# Fitting a helical minibinder to shikimate kinase

The starting design is a 67-residue minibinder that lays two helices across shikimate kinase from Bacillota. Helix 2 makes most of the contacts, mixing nonpolar packing with salt bridges, while helix 1 rests against a target loop and the helix that follows it. All structures and binding effects here are computed, and none has been measured.

Target sequence: MSNIVLIGIMGCGKSTVGKALAKALQYQFIDADDYLVDKYQMSIPDMFAISEDYFRDRESACLDDFVSKDHSVIAMGGGVIKRAENHPKLKKIGKVIYLDRPIEDIVNDVDTSGRPLLKDGAEKLYALDKERRALYEAAADVQLINDGSVEDMVAKIKDHWED

Starting binder: SKKELNERLFDEHYPHAMKLFKILLAAEDAKAAGKKPAISDKEHHRLEELFDYHLDRMEMYSAFAKQ

Modelled complex:
Amino acid sequence: MSNIVLIGIMGCGKSTVGKALAKALQYQFIDADDYLVDKYQMSIPDMFAISEDYFRDRESACLDDFVSKDHSVIAMGGGVIKRAENHPKLKKIGKVIYLDRPIEDIVNDVDTSGRPLLKDGAEKLYALDKERRALYEAAADVQLINDGSVEDMVAKIKDHWED
Amino acid sequence: SKKELNERLFDEHYPHAMKLFKILLAAEDAKAAGKKPAISDKEHHRLEELFDYHLDRMEMYSAFAKQ
Repeated sequence: MSNIVLIGIMGCGKSTVGKALAKALQYQFIDADDYLVDKYQMSIPDMFAISEDYFRDRESACLDDFVSKDHSVIAMGGGVIKRAENHPKLKKIGKVIYLDRPIEDIVNDVDTSGRPLLKDGAEKLYALDKERRALYEAAADVQLINDGSVEDMVAKIKDHWED
Repeated sequence: SKKELNERLFDEHYPHAMKLFKILLAAEDAKAAGKKPAISDKEHHRLEELFDYHLDRMEMYSAFAKQ
């Protein structure tokens, strides 16, 4: 089995790093949220409008689909670790890497796009990180700090990859 | 252009993230003041996950616009 699974809080770079990593390995890149939208022909916000459980049930079902993938980098939604049943599914898919990005870097990236959203609300992201960190750590095979360039993170991941 | 496309995709998520952030902060402020928030705990959790989704998309499109 030759899959890499990326997890982490929103804004940690799962899709940005994942796409670059897949290109470097000549692997397929899969964004799990895009996969969900395509499979169910329904937007993520519309799924949540029904209920969180409606979304989570479908998120969990997609993990079963990913078990059969090969030579893939799969970027997971930030909340995928919230259901304990998902943790063994993630490990069954492949090597689970927790991208641990400093919260201040996430805030700087989002707010420096010229739309002040998190300027006075960084505490919200710190609180979410504190709430979820143990779950990411429990689900992951490897934890890597993403405090550099995308190229730096790709190199770090390749060092932990057996091929 | 690739930059313009990613900036537009960012802008599709931004108003949703802004609305959710305001609702979530108001609920947190009510709890801190000892008042009953306008949303249940279950609804609060659901809106946090939706906020998570929009922020993650915004970070991704911001990063792609800079490439």

On helix 1, binder F10, D11 and Y14 gather around target R115. On helix 2, binder D52, L55 and D56 surround target M10. Each mutant is built on the best design so far, the incumbent, and compared with it.

## The charged face of helix 2 and the R115 loop

What does A17W+D52M+R57E do? Binder A17 grazes target L117, D52 meets target M10 and R132, and R57 forms salt bridges with target D31 and D34. The mutant ranks far lower, and no reliable pose emerges. A glutamate facing two aspartates is a plausible cause, although the bulky tryptophan or the loss of the charge at 52 could contribute.

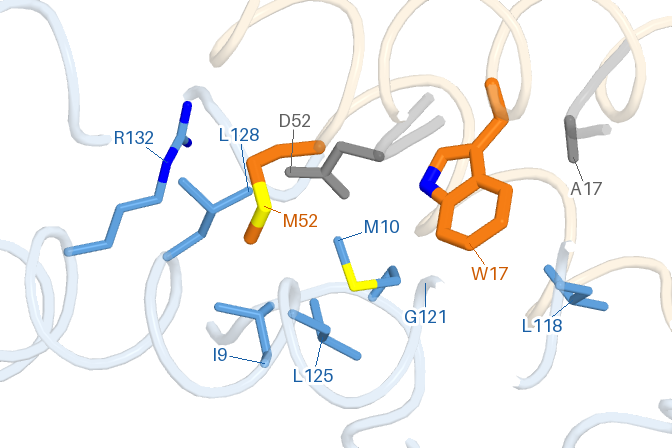
D52M and A17W near target M10, L118 and R132, with old side chains in gray, new ones in orange and target residues in blue. Here and below, any dashes link polar atoms that lie close in one sampled model; the text counts only contacts that most of the models share.

How does Y14W fare, enlarging the ring that lies against target R115? It is predicted to destabilize the complex severely, and the binder's placement becomes uncertain. The indole may fit this loop poorly, or the tyrosine may supply something it lacks.

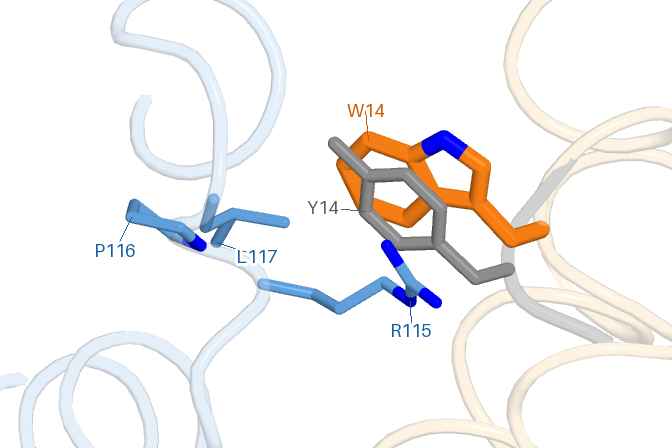
Y14W beside target R115, P116 and L117.

What about H45M+E48A+R57I? Binder H45 hydrogen-bonds to target E52 and K82, E48 pairs with target K124, and R57 with target D31 and D34. The calculation strongly disfavors this set and yields no trustworthy pose. Nonpolar side chains cannot replace those polar links, which probably matters, but no single substitution can be blamed.

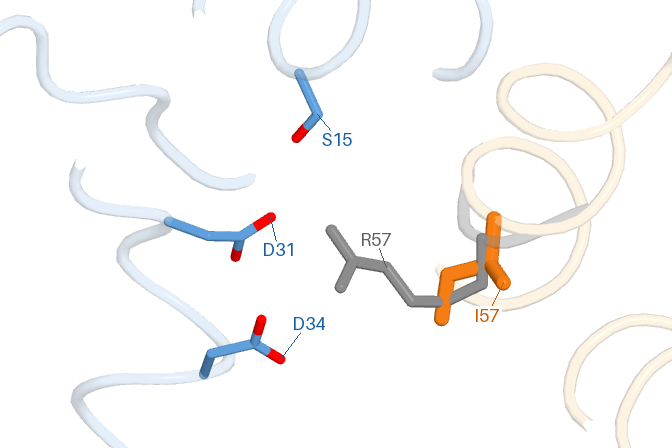
R57I near target S15, D31 and D34, with the mutant laid onto the incumbent's pose.

What happens with Y14F, which keeps the ring facing target R115 but removes its hydroxyl? This is predicted to diminish binding sharply, again without a dependable structure. Since phenylalanine and tryptophan both lack the hydroxyl, a polar interaction made by that group is a reasonable explanation for both results.

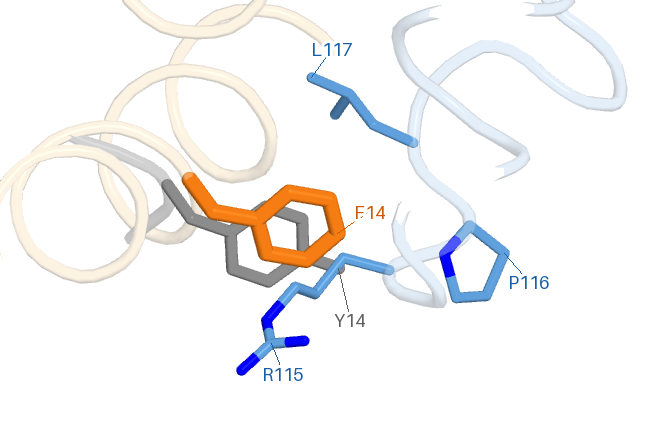
Y14F laid onto the incumbent's pose, next to target R115, P116 and L117.

How does the charge reversal E59R play out? Binder E59 touches target G11 and pairs with target R101, but also lies near the acidic target D109. The mutant ranks lower, so the starting design stays. With the pose unresolved, contacts cannot explain the result, though an arginine might be repelled by target R101.

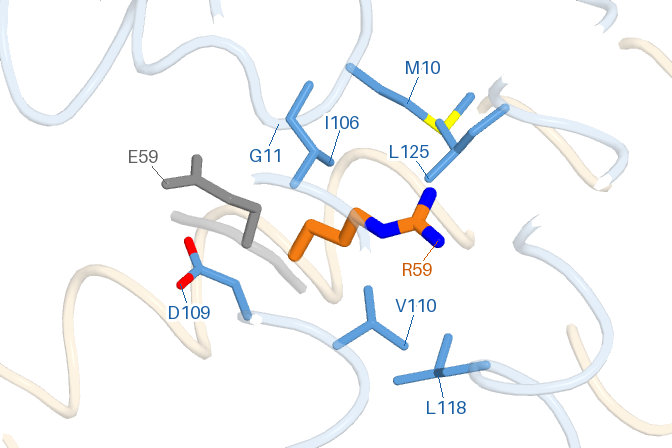
E59R among target G11, I106, D109 and V110.

What follows from F10A, which removes a ring resting on target S113 and R115? It is predicted to boost binding greatly and becomes the incumbent. The alanine still touches target R115, binder E7 gains a salt bridge and a backbone hydrogen bond with that arginine, and binder Y14 reaches target P116. Some packing by binder R46 and E49 is lost. The phenylalanine probably kept helix 1 from settling against the loop.

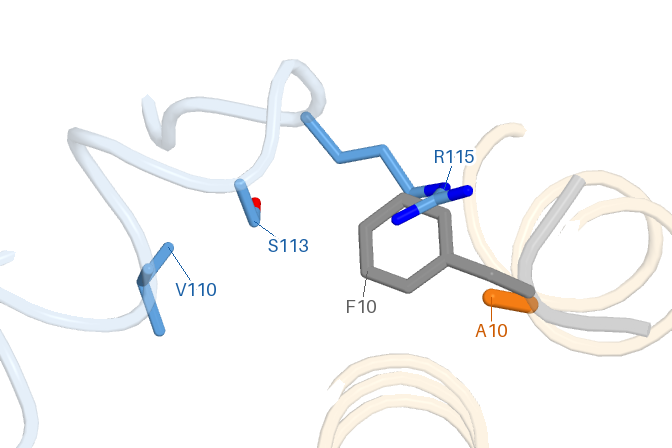
F10A with target V110, S113 and R115.

## The nonpolar patch around target M10 and its borders

What is the effect of M58D, where the methionine lies against target V110 and R115? The mutant ranks far lower. The aspartate forms a salt bridge with target R115, but binder E7 and A10 lose their hold on that residue. The new charge pair seems a poor trade for the methionine's packing and the existing network.

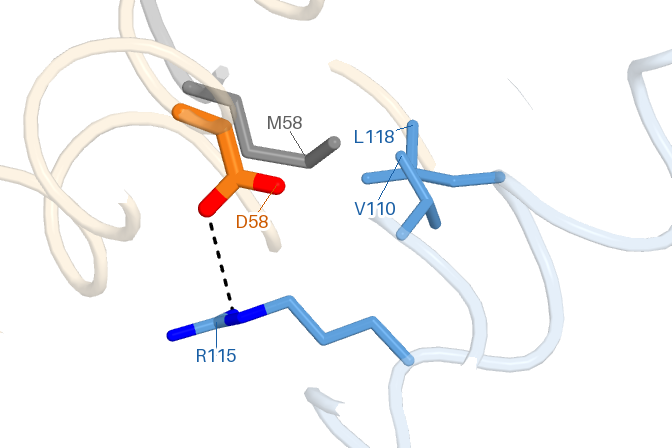
M58D near target V110, R115 and L118.

Where does M18Y+D52I+L55F land? In the incumbent, M18 contacts target L117 and L118, D52 pairs with target R132, and L55 touches target M10. The combination is predicted to stabilize the complex and is carried forward.

Binder Y18 stays on target L117, and I52 exchanges the salt bridge for packing against target M10 and L128. Binder F55 now reaches target M10, I106, V110, L117, L118 and L125. Filling this hydrophobic pocket is a likely source of the gain, although the three substitutions are not tested separately.

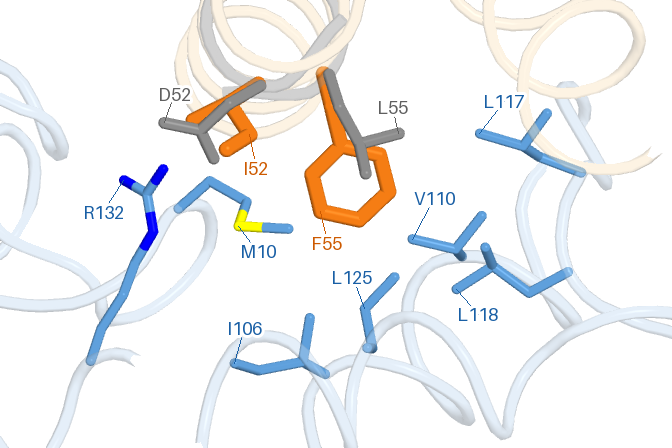
L55F and D52I amid target M10, I106, V110, L117, L125 and R132.

What comes of L25E+H54I+F55Y? Binder L25 leans on target K124, H54 only brushes target P45, and F55 occupies the pocket. This mutant is heavily disfavored. E25 sits near the like charge of target D120, I54 makes no lasting contact, and Y55 loses target I106, L118 and L125. Charge repulsion and the cost of putting a hydroxyl in nonpolar surroundings may both contribute.

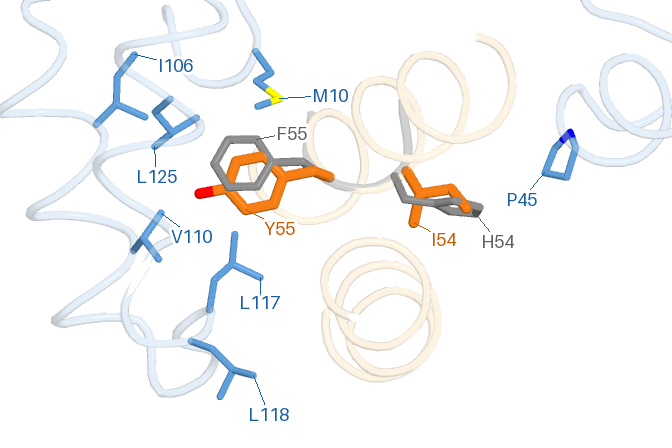
F55Y and H54I with target M10, P45, I106, V110 and L125.

How about A10E+D11N+E49S? Binder A10 and D11 both engage target R115, while E49 forms salt bridges with target R56, K82 and R132 and sits near the acidic target E52. Together they are predicted to diminish binding. E10 pairs with target R115, but N11 and binder E7 let go of it. S49 hydrogen-bonds to target E52 and R56 in place of the salt bridges. Disruption around target R115 may be the cost, as with M58D.

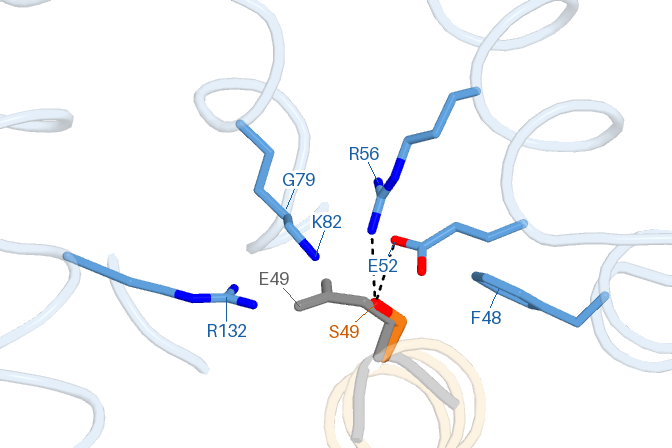
E49S among target F48, E52, R56, K82 and R132.

What does R57N+E59L+F64E change? Binder R57 bridges target D31 and D34, E59 lies by target D109 and V110, and F64 covers target S15, T16 and K19. The result ranks below the incumbent. L59 packs against target D109 and V110, and E64 pairs with target K19, but N57 finds no steady partner. The new contacts may not make up for the arginine's salt bridges.

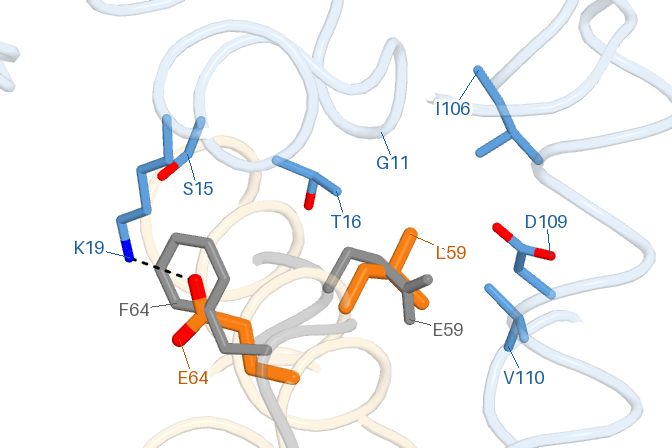
E59L and F64E near target S15, T16, K19, D109 and V110.

And F21L+E49G+I52D? Binder F21 rests on target L117, L118, G121 and K124, E49 holds its salt bridges beside target E52, and I52 touches target M10 and L128. The calculation favors this mutant, which becomes the incumbent.

L21 keeps most of the ring's neighbors and adds target D120, while G49 hardly reaches the target. The restored D52 contacts target M10 and G78 and regains target R132. Perhaps one acid near that arginine is enough, and removing binder E49 eases repulsion from target E52. The individual contributions remain unknown.

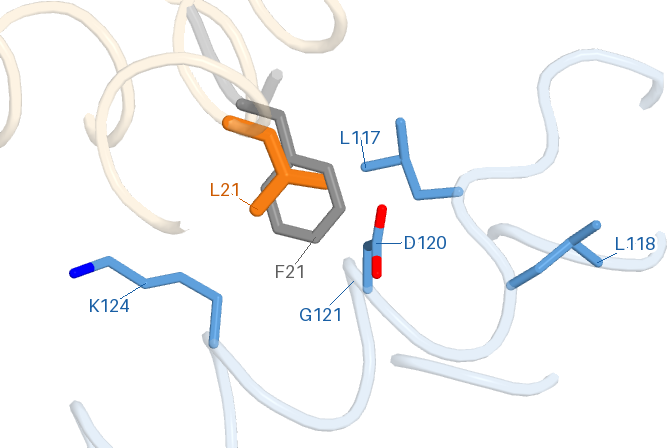
F21L against target L117, L118, D120, G121 and K124.

## The end of helix 2 and the flanks of the pocket

What does F64L do to a contact with target T16 and K19? The ranking is essentially unchanged, and the incumbent stays. Leucine keeps target T16 and loses target K19, suggesting that this edge does not require an aromatic ring.

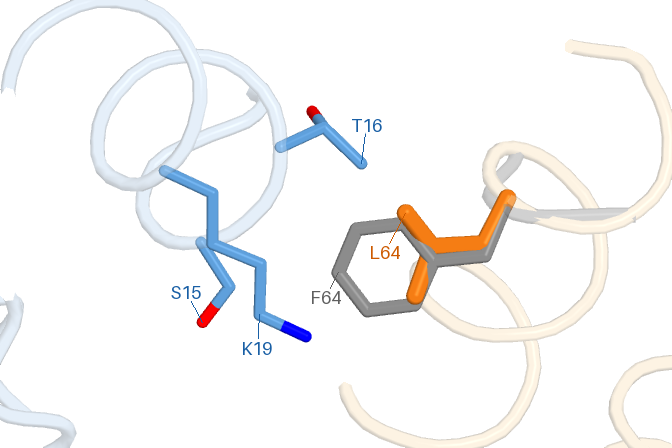
F64L beside target S15, T16 and K19.

How does F51W compare, given that the phenylalanine touches target M10, K124 and L128? Predicted binding is about the same, so the substitution is not kept. Tryptophan retains target M10 and K124 but loses target L128, and its extra bulk appears to bring no net benefit.

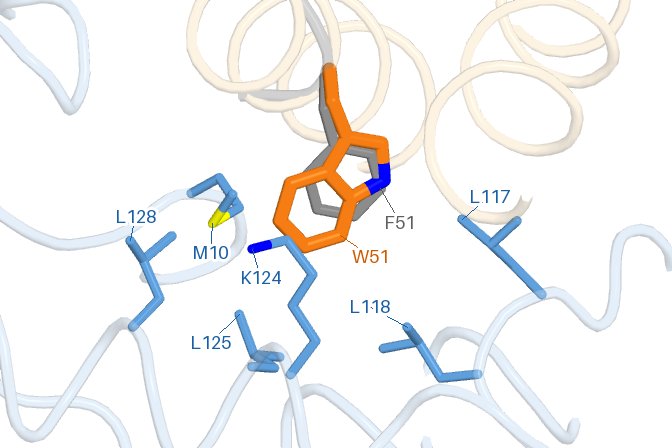
F51W among target M10, K124, L125 and L128.

What about K66N, at a lysine that only skims target D109? It ranks about level with the incumbent, which remains in place. The asparagine has no persistent target contact. Despite some shifts elsewhere, this position probably contributes little.

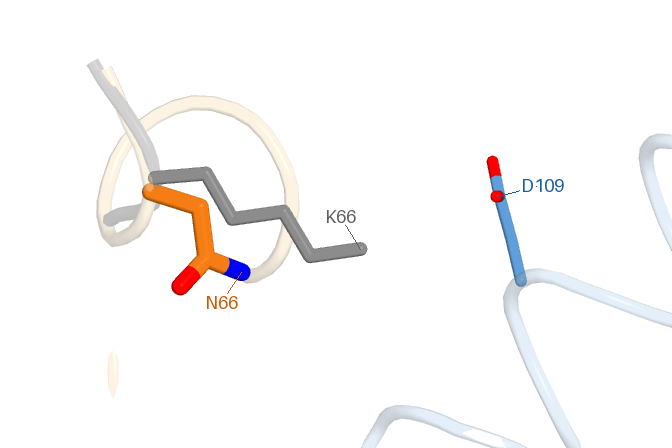
K66N and target D109.

Where does A10E+R46M+E59W rank? Binder A10 touches target R115, R46 hydrogen-bonds to the backbone of target F48, and E59 lies against target G11 and V110. The set is predicted to destabilize the complex greatly.

W59 spreads over target G11, G13, T16, D109 and V110, but M46 loses the backbone hydrogen bond. E10 again pairs with target R115 as binder E7 and D11 lose it, and binder Y14 loses a hydrogen bond to the backbone of target P116. These polar losses plausibly outweigh the added packing.

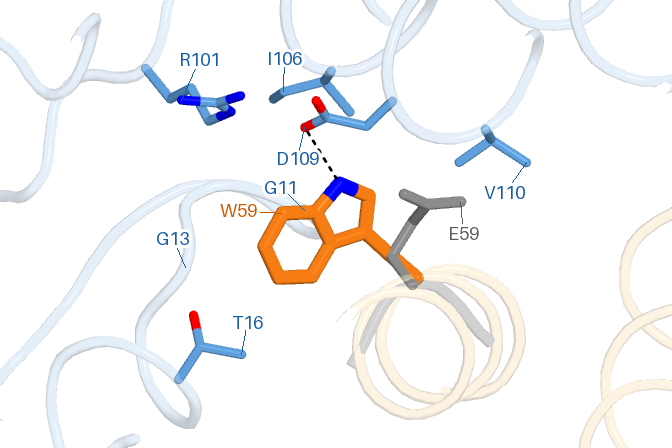
E59W with target G11, G13, T16, D109 and V110.

What results from L24Y+E48V+F51W? All three original residues contact target K124, E48 through a salt bridge, and E48 and F51 also touch target L128. The calculation disfavors the mutant. Y24 and W51 remain against target K124, while V48 makes only glancing contacts. Because F51W alone is roughly neutral, the loss probably involves the other substitutions, with the missing salt bridge a likely factor.

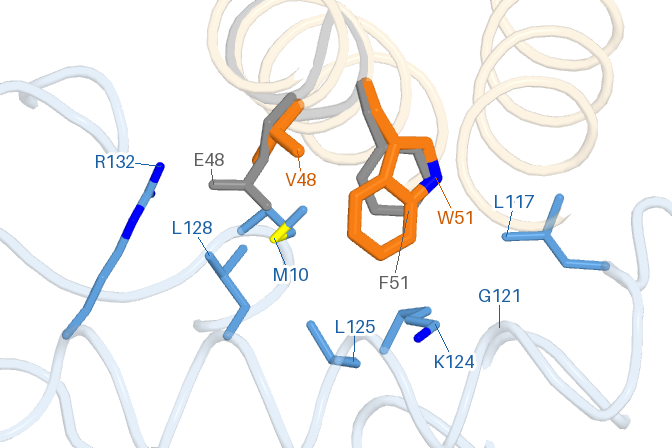
F51W and E48V near target M10, K124, L128 and R132.

## The whole interface

The best design overall is the starting sequence with F10A+M18Y+F21L+E49G+L55F, position 52 having returned to aspartate. It ranks far higher than the start, and its interface is predicted with confidence.

Final binder: SKKELNERLADEHYPHAYKLLKILLAAEDAKAAGKKPAISDKEHHRLEGLFDYHFDRMEMYSAFAKQ

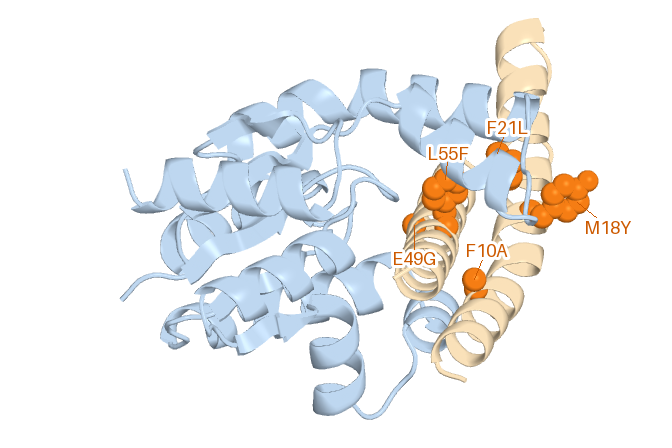
The final complex, with the target in pale blue, the binder in pale orange and side chains that differ from the start as orange spheres.

At the target's R115 loop, the predictions favor a small alanine at binder position 10, with E7 and D11 supplying the salt bridges and M58 packing alongside. Position 14 favors tyrosine, whose modelled hydrogen bond to the backbone of target P116 may explain why neither other ring serves. Extra acids are best avoided here: every mutant with one at 10 or 58 loses existing contacts with target R115 and ranks lower.

Around target M10, the calculations favor phenylalanine at 55, supported by an aromatic ring at 51, with Y18 and L21 covering target L117. Tyrosine at 55 and an acid at 25 look unfavorable, although the evidence for these choices comes mostly from combined substitutions.

Among the binder's charged residues, the higher-ranked designs keep R57 against target D31 and D34, E48 against target K124, and R46 on the backbone of target F48. Aspartate at 52 pairs with target R132, though isoleucine also appears in a favored mutant, and position 49 can do without its acid. No mutant that replaces E59 is favored, while positions 64 and 66 tolerate leucine and asparagine respectively. Overall, the predictions favor a filled nonpolar pocket and an uncrowded loop, with the main polar links around them left intact.